# Side-chain replacements in a minibinder against an ankyrin repeat protein

The target was an ankyrin repeat domain-containing protein from Actinomycetes, possibly a single domain of it.

Target sequence: MSEPDSTSSEPVELRRRAARGDQDAIDELVELAGSRHDLDELRSFADAGSSDAVDILVELAGERGDRAELQRLAAAGSQDAADILEELDS

Its binding site was helical and rich in acidic side chains. The starting binder was a 78-residue helical miniprotein.

Starting sequence: SERAKRFRRLKRLINIHMRRIERLSAPRLRRRVLAELREALRRAREAIPLEEASEAAREFLRDAEEFADRIERELRRQ

Modelled complex:
Amino acid sequence: MSEPDSTSSEPVELRRRAARGDQDAIDELVELAGSRHDLDELRSFADAGSSDAVDILVELAGERGDRAELQRLAAAGSQDAADILEELDS
Amino acid sequence: SERAKRFRRLKRLINIHMRRIERLSAPRLRRRVLAELREALRRAREAIPLEEASEAAREFLRDAEEFADRIERELRRQ
């Protein structure tokens, strides 16, 4: 049984809760990663099955015109990413 | 046309925001995405004047506005 971490920052506790499958903690971490534009972390959550992480990645890539990211997301199955790519290329 | 492409991009963004709001449970996160949805709706209305919009486009915007209003009412009760 892990001991409580009463002195740690909220991100450490969020990560512990997320590791246990707490969906609210996962959602908070995904939102934090999005606000920081941390693509590596967002990709990790997307690979783990987070639909929110995929949506955020598509939004950020679209805003930035990041064709490489959009291509990866489209290849992974995102129709939204494919549509954005088509619009950027036309 | 360029106007049609802009509206299609905004419609996609609006749909993304609505999907996220439905998946999120935390009121703070729902409020954040609701603000994004409202901004996307404002931009969409500016991109196509209502008198020039197709009936489908007008219906989509009405439905999205009603969605946003409903979520806002739910959040005020929490």
């Amino acid at each position: 049984m892990s001991e409580p971490d009463s002195t740690s920052s909220e991100p450490v506790e969020l990560r512990r809760r997320a590791a246990r499958g707490d969906q609210d903690a996962i959602d908070e971490l995904v939102e934090l990663a999005g606000s920081r534009h941390d693509l590596d972390e967002l990709r990790s959550f997307a690979d783990a099955g987070s639909s929110d992480a995929v949506d955020i990645l598509v939004e950020l890539a679209g805003e930035r015109g990041d064709r490489a990211e959009l291509q990866r997301l489209a290849a992974a199955g995102s129709q939204d990413a494919a549509d954005i790519l088509e619009e950027l290329d036309s | 046309s360029e106007r049609a492409k802009r509206f299609r991009r905004l419609k996609r963004l609006i749909n993304i925001h609505m999907r996220r709001i439905e998946r999120l449970s935390a009121p703070r996160l729902r409020r954040r995405v609701l603000a994004e949805l409202r901004e996307a709706l404002r931009r969409a209305r500016e991109a196509i004047p209502l008198e020039e919009a197709s009936e489908a486009a007008r219906e989509f915007l009405r439905d999205a506005e009603e969605f946003a209003d409903r979520i806002e009412r739910e959040l005020r009760r929490q």

The site comprised target Asp24, Asp27, Glu28, Glu31, Ser51, Asp52, Asp55, Ile56, Val58, Glu59, Asp80, Asp83, Ile84 and Glu87. The binder met it with its first two helices and the loop between them. All structures and outcomes here were computed predictions, untested by experiment.

Each step modified the running best, initially the starting binder, and was compared with it. Replacements always refer to binder residues.

## Step 1: Arg12Tyr and Arg28Tyr

Arg12Tyr and Arg28Tyr left a weaker predicted binder and were discarded. On binder helix 1, Tyr12 still packed against target Asp83 and Ile84 but lost arginine's contact with Asp80 and salt bridge to Glu87. On helix 2, Tyr28 traded a salt bridge to target Glu28 for a hydrogen bond and packing. Neutral rings probably compensated poorly for the lost charge pairs.

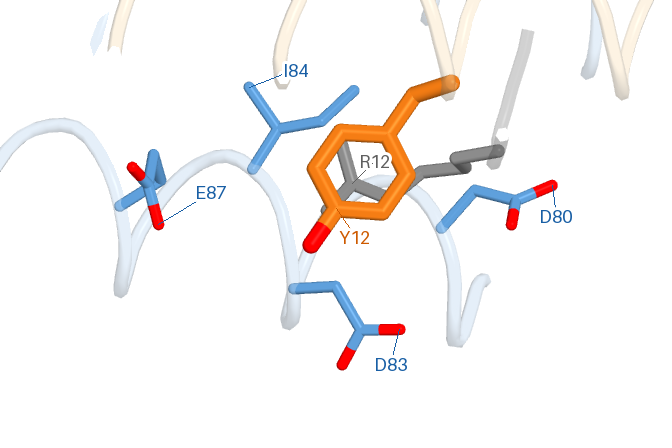
Arg12Tyr is shown with the old side chain gray, the new one orange, and target Asp80, Asp83, Ile84 and Glu87 blue. Each close-up shows one of several predicted models, with close polar atoms joined by dashes; the text counts only contacts that most of the models share.

## Step 2: Arg9Tyr, Ile16Trp, Arg19His and Arg32Lys

Predicted binding by this variant trailed far behind that of the running best, and no reliable pose emerged. Binder Ile16 had packed against target Asp55 and Asp80, while binder Arg19 formed salt bridges with both. Bulky tryptophan and mostly neutral histidine may have disrupted that patch, although the four replacements could not be judged separately.

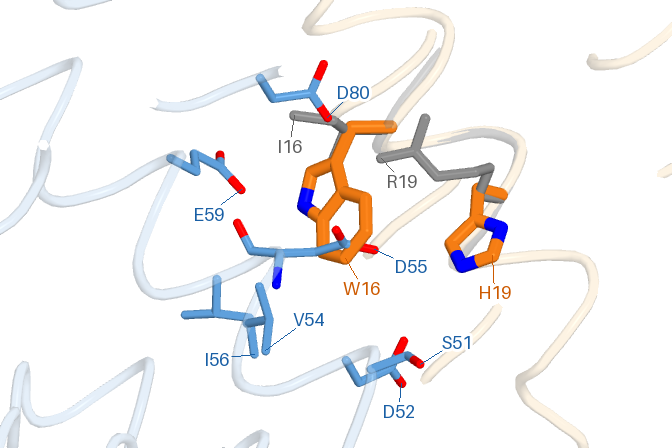
Ile16Trp and Arg19His are overlaid on the earlier pose near target Asp55 and Asp80.

## Step 3: Arg9Glu, Arg23Tyr, Leu29Ile and Arg32Thr

With these replacements, the binder was expected to bind far less tightly, and its placement was uncertain. Binder Arg23 had paired with target Asp52 and Asp55, and binder Arg32 with target Glu31. Tyrosine and threonine could not supply those charges, and the binder's new Glu9 may have been repelled by target Glu87.

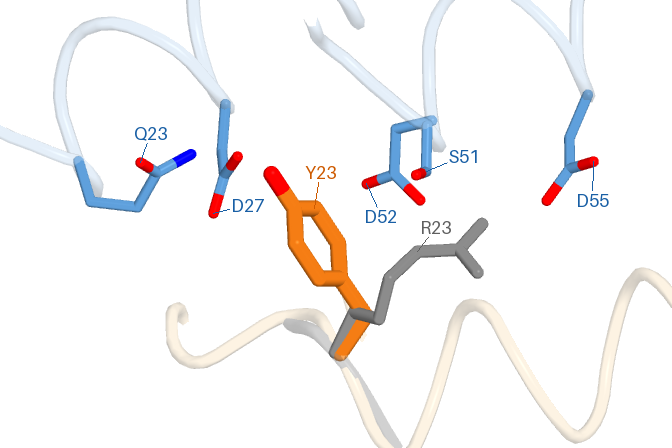
Arg23Tyr is overlaid on the earlier pose near target Ser51, Asp52 and Asp55.

## Step 4: Arg12Phe, Arg19Thr, Arg20His and Arg28Asn

After these replacements, the binder likely bound far more loosely, with no dependable pose predicted. Each removed an arginine that had formed a salt bridge, including binder Arg20, which had reached target Glu31 and Asp52. Charge pairing was presumably lost across the whole site.

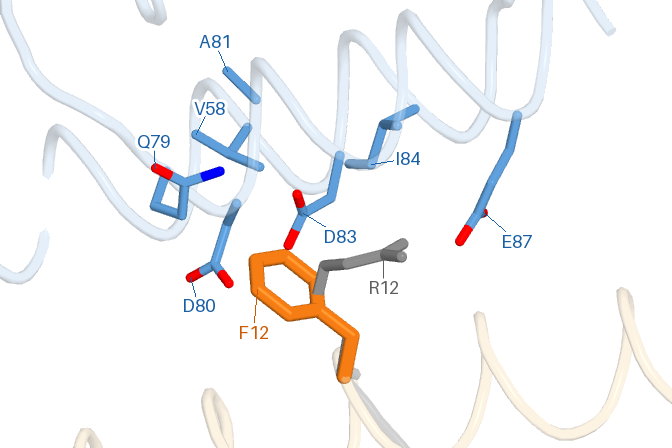
Arg12Phe is overlaid on the earlier pose near target Asp80, Asp83, Ile84 and Glu87.

## Step 5: Arg12Lys, Leu13Tyr, Arg20Met and Arg23Tyr

This set left a much weaker predicted binder that could not be placed reliably. Lysine preserved the charge at binder position 12, but positions 20 and 23 became neutral. Methionine might mimic the packing of binder Arg20 against target Ile56, but it could not form salt bridges.

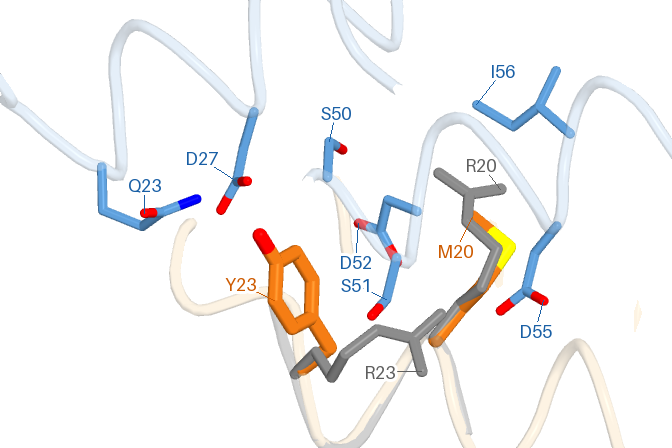
Arg20Met and Arg23Tyr are overlaid on the earlier pose near target Asp52, Asp55 and Ile56.

## Step 6: Ile16Lys and Leu29Ala

Predicted binding by the Ile16Lys and Leu29Ala variant fell far short of the running best, without a settled pose. Binder Leu29 had rested against target Asp27, Glu28 and Glu31, a span alanine could hardly cover. The added positive charge beside target Asp55 and Asp80 did not rescue the pair, suggesting that hydrophobic packing mattered even on this acidic surface.

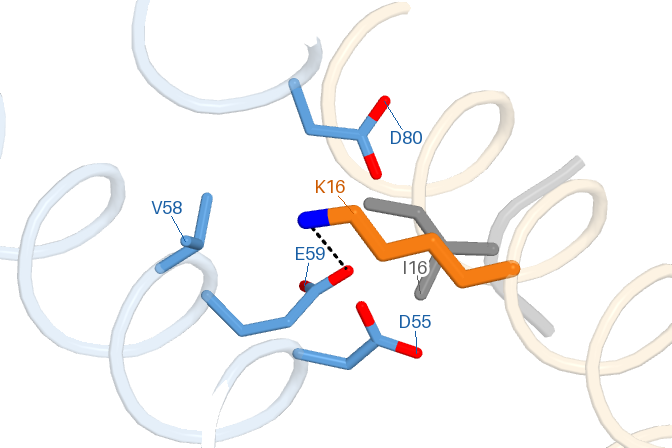
Ile16Lys is shown near target Asp55, Val58, Glu59 and Asp80.

## Step 7: Arg9Gln, Arg19Met, Arg23Tyr and Leu24Arg

With these replacements, the binder was expected to bind much less tightly, and no pose was trustworthy. Binder Arg19 and Arg23, a helical turn apart, had both paired with target Asp55. A new arginine in the loop, where binder Leu24 had touched target Asp27, apparently could not offset the other changes.

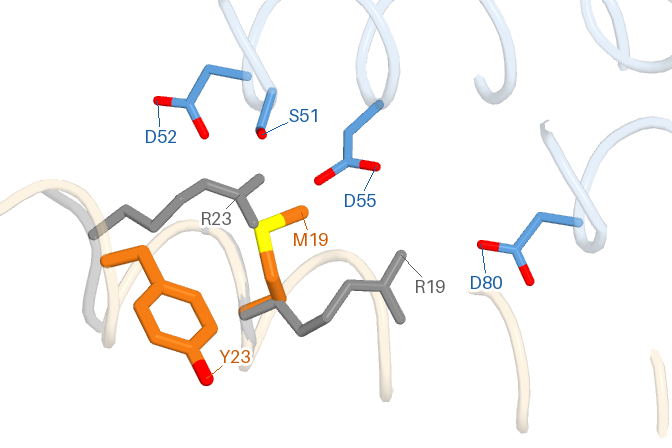
Arg23Tyr and Arg19Met are overlaid on the earlier pose near target Asp52, Asp55 and Asp80.

## Step 8: Arg9Lys, Arg12Gln, Arg23Met and Leu29Tyr

After these replacements, the binder likely bound much more loosely, and the prediction settled on no clear pose. Glutamine and methionine were fairly long but uncharged, so the salt bridges from binder Arg12 to target Glu87 and from binder Arg23 to target Asp52 and Asp55 could not survive.

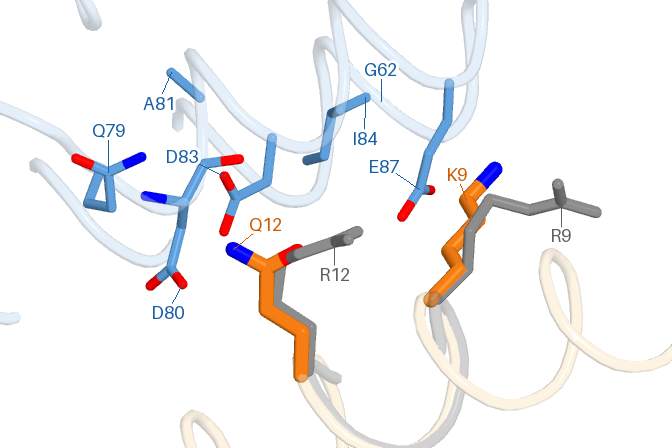
Arg12Gln and Arg9Lys are overlaid on the earlier pose near target Asp80, Ile84 and Glu87.

## Step 9: Arg9Gly and Arg19Trp

Arg9Gly and Arg19Trp left a far weaker predicted binder of uncertain placement. Binder Arg9 had only grazed target Glu87, so losing Arg19's salt bridges to target Asp55 and Asp80 was the more obvious suspect. However, glycine could also have destabilized binder helix 1.

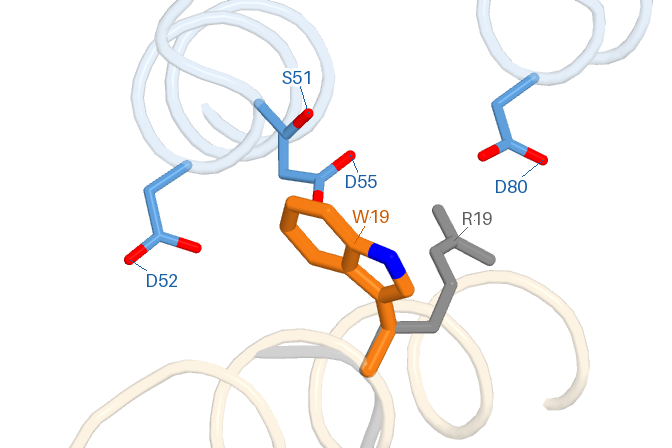
Arg19Trp is overlaid on the earlier pose near target Asp55 and Asp80.

## Step 10: Arg23His, Leu29Tyr, Arg32Ala and Glu36His

Predicted binding by this variant lagged far behind the running best, again without a reliable pose. Binder Glu36 had made no steady contact, but Leu29 and Arg32 had both packed against target Glu31. Reshaping that patch while removing the charges at binder positions 23 and 32 probably cost too much.

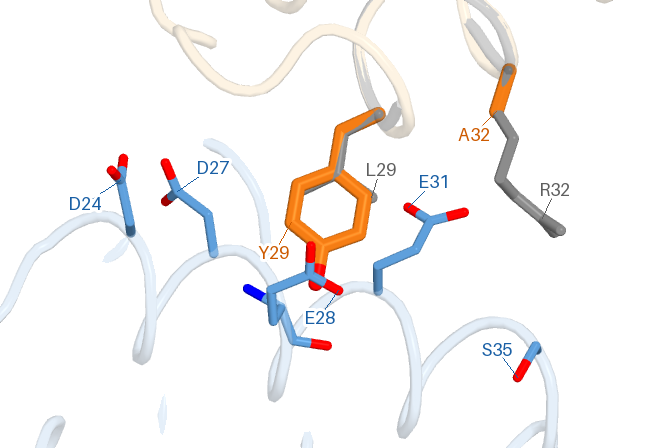
Leu29Tyr and Arg32Ala are overlaid on the earlier pose near target Asp27, Glu28 and Glu31.

## Step 11: Leu13Asn and Arg77Ala

With Leu13Asn and Arg77Ala, the binder was expected to bind more tightly, and it became the running best. Binder Leu13 had merely packed against target Glu59, whereas Asn13 hydrogen-bonded to it. Binder Ile16 gained packing on Glu59 too, and binder Arg20 switched a salt bridge from target Asp52 to Glu59.

A polar partner plausibly suited that carboxylate better. Binder position 77, on helix 3, made no steady contact before or after, though an indirect contribution remained possible.

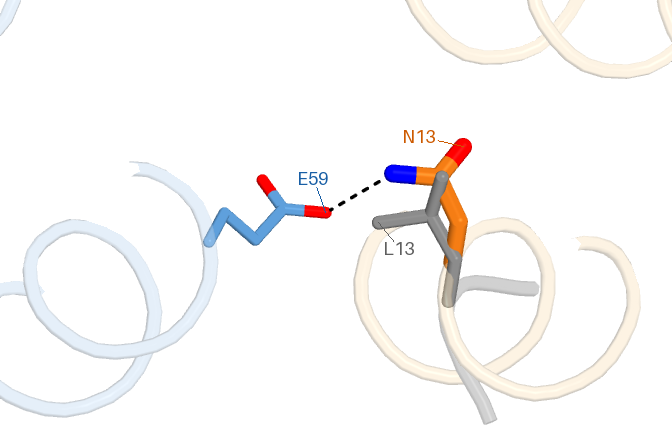
Leu13Asn is shown beside target Glu59.

## Step 12: Arg19Lys, Arg23Met, Leu24Val and Val33Pro

After these replacements, the binder likely bound far more loosely, in a different modelled pose. Binder Lys19 paired with target Glu59 and Glu63 instead of Asp55 and Asp80. Binder Met23 moved to target Gly62 and Ile84, and binder Val24 to target Glu87. Losing Arg23's salt bridges may have released the original arrangement, and proline could have distorted binder helix 2.

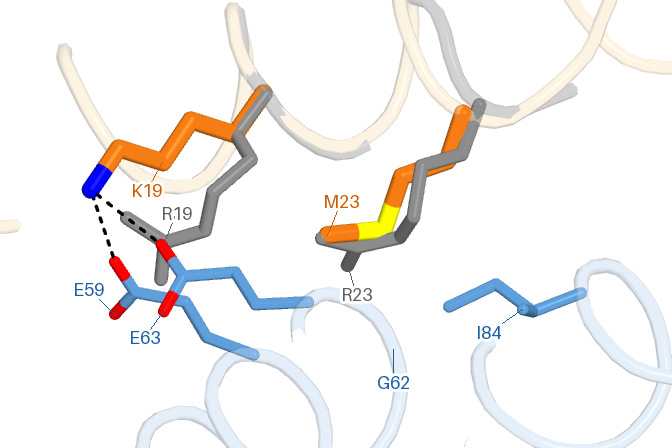
Arg23Met and Arg19Lys are shown near target Glu59, Gly62, Glu63 and Ile84, with the old binder overlaid on the new pose.

## Step 13: Arg9Val, Arg20Asn, Arg28Ala and Arg32Tyr

This set left a much weaker predicted binder with no convincing pose. Binder Arg9 and Arg32 barely reached the target in the running best, but Arg20 bridged target Glu31 and Glu59, and Arg28 paired with target Glu28. Short, neutral replacements at those last two binder positions were the likelier cause.

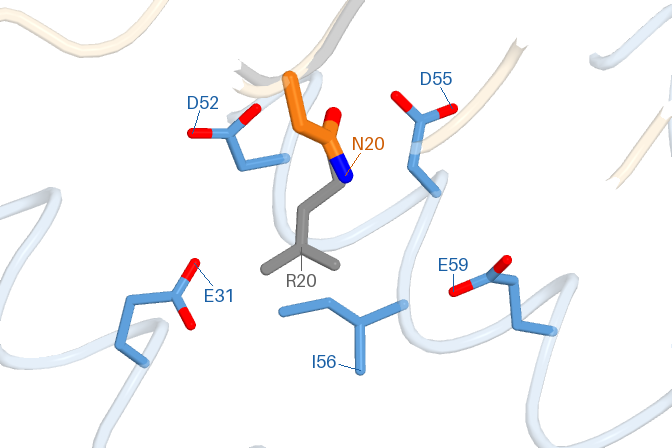
Arg20Asn is overlaid on the earlier pose near target Glu31, Asp55, Ile56 and Glu59.

## Step 14: His17Tyr and Ala26Gln

Predicted binding by the His17Tyr and Ala26Gln variant resembled that of the running best, so it was not kept. Both original side chains had only brushed the target. Binder Tyr17 now hydrogen-bonded to and packed against target Glu59. In the loop, binder Gln26 hydrogen-bonded to the backbone of target Asp24 and packed against Asp24 and Glu28. Meanwhile, binder Asn13 and Ile16 lost their contacts with Glu59, perhaps cancelling the gains.

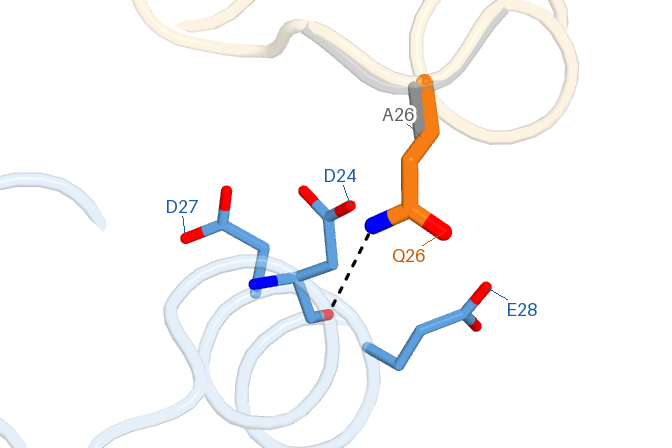
Ala26Gln is shown near target Asp24, Asp27 and Glu28.

## Step 15: Arg8Glu, Arg12Tyr, Ala26Pro and Arg28Met

With these replacements, the binder was expected to bind far less tightly, and its position was unresolved. Binder Arg8 and Arg12 had both paired with target Glu87, which would now face a like charge and a neutral ring. Binder Met28 also gave up the salt bridge to target Glu28.

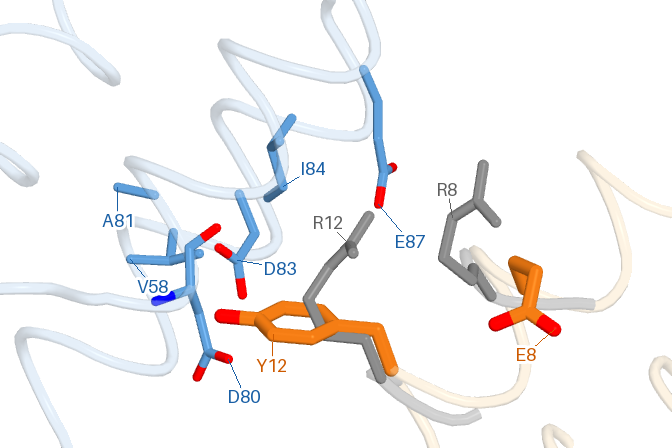
Arg12Tyr and Arg8Glu are overlaid on the earlier pose near target Asp80, Ile84 and Glu87.

## Step 16: Arg8Lys, His17Tyr, Ala26Gln and Leu50Glu

After these replacements, the binder was predicted to bind tighter, and it became the running best. Binder Lys8 kept the salt bridge to target Glu87 and added packing against it. Binder Tyr17 and Gln26 repeated their step 14 contacts, while Asn13, Ile16 and Arg20 lost theirs with target Glu59. Binder Glu50, in a loop, made no steady contact, like the leucine before it.

Because His17Tyr and Ala26Gln alone had changed little, the gain seemed to require Arg8Lys, Leu50Glu or both. The contacts did not clearly explain it.

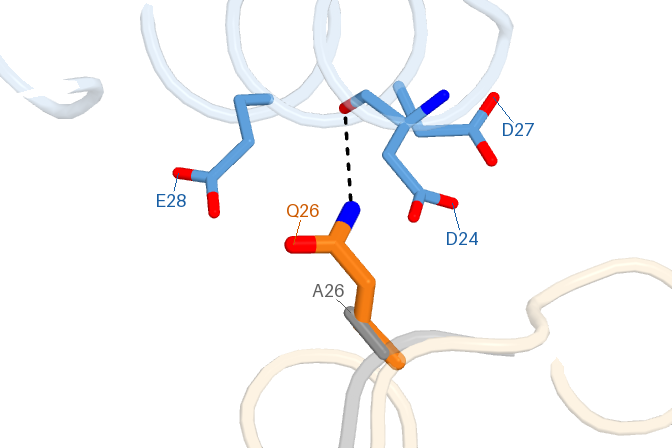
Ala26Gln is shown beside target Asp24, Asp27 and Glu28.

## Step 17: Glu36Lys and Arg43Glu

Glu36Lys and Arg43Glu left a far weaker predicted binder in a different pose, despite an unchanged net charge. Neither position, both on binder helix 2, had made steady contact. Binder Lys36 now formed a salt bridge with target Asp55, while Glu43 stayed clear of the target. A positive charge outside the original binding face may have encouraged a poorer arrangement.

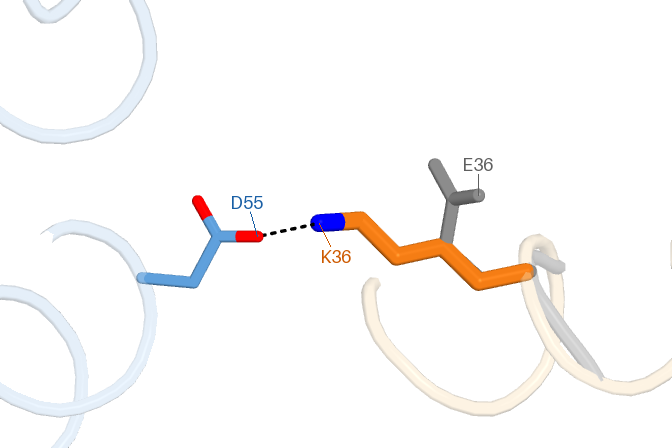
Glu36Lys is shown near target Asp55, with the old binder overlaid on the new pose.

## Step 18: Lys8Arg, Tyr17Leu, Gln26Glu and Leu29Ala

Predicted binding by this variant trailed far behind that of the running best, and the pose changed. Binder Arg8 still paired with target Glu87 and packed against Ile84, but binder positions 17, 26 and 29 lost all steady contact. Leucine lacked tyrosine's hydroxyl, glutamate probably repelled target Asp24 and Glu28, and alanine offered little to pack with.

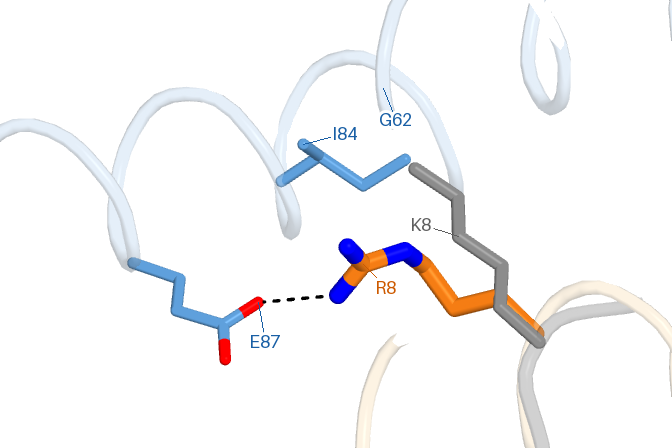
Lys8Arg is shown near target Gly62, Ile84 and Glu87, with the old binder overlaid on the new pose.

## The final design

The best design came from step 16 and carried Arg8Lys, Leu13Asn, His17Tyr, Ala26Gln, Leu50Glu and Arg77Ala. Its interface was modelled with confidence, and its predicted binding far surpassed that of the starting binder.

Final sequence: SERAKRFKRLKRNINIYMRRIERLSQPRLRRRVLAELREALRRAREAIPEEEASEAAREFLRDAEEFADRIERELRAQ

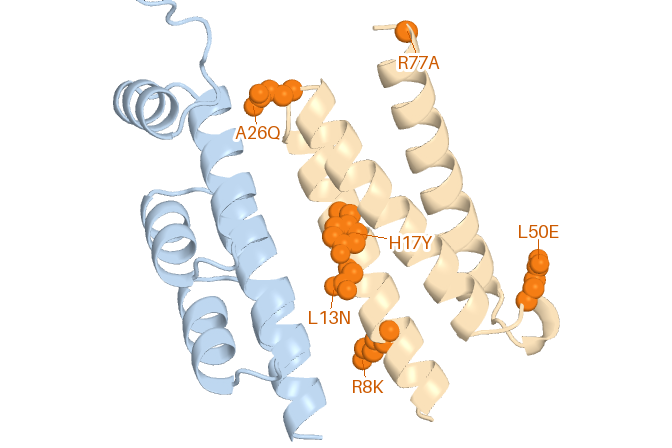
The final complex shows the target in pale blue, the binder in pale orange, and side chains that differ from the start as orange spheres.

## What this target wanted from a binder

The predictions favored long, positive side chains aligned with the target's carboxylates. On helix 1, binder Lys8 and Arg12 paired with target Glu87, Arg19 with target Asp55 and Asp80, Arg20 with target Glu31, and Arg23 with target Asp52 and Asp55. On helix 2, binder Arg28 and Arg32 paired with target Glu28 and Glu31.

Among these charges, the best model retained hydrophobic packing from binder Ile16, Leu24 and Leu29. It also used neutral hydrogen-bonding groups, with binder Tyr17 at target Glu59, and binder Ser25 and Gln26 at target Asp24.

The predictions argued against neutralizing the salt-bridging arginines, shrinking binder Leu29, facing target acids with glutamate, putting glycine or proline in helices, or moving positive charge outside the binding face. Because replacements always came in groups, these preferences were inferences from combinations, and no single replacement was tested alone.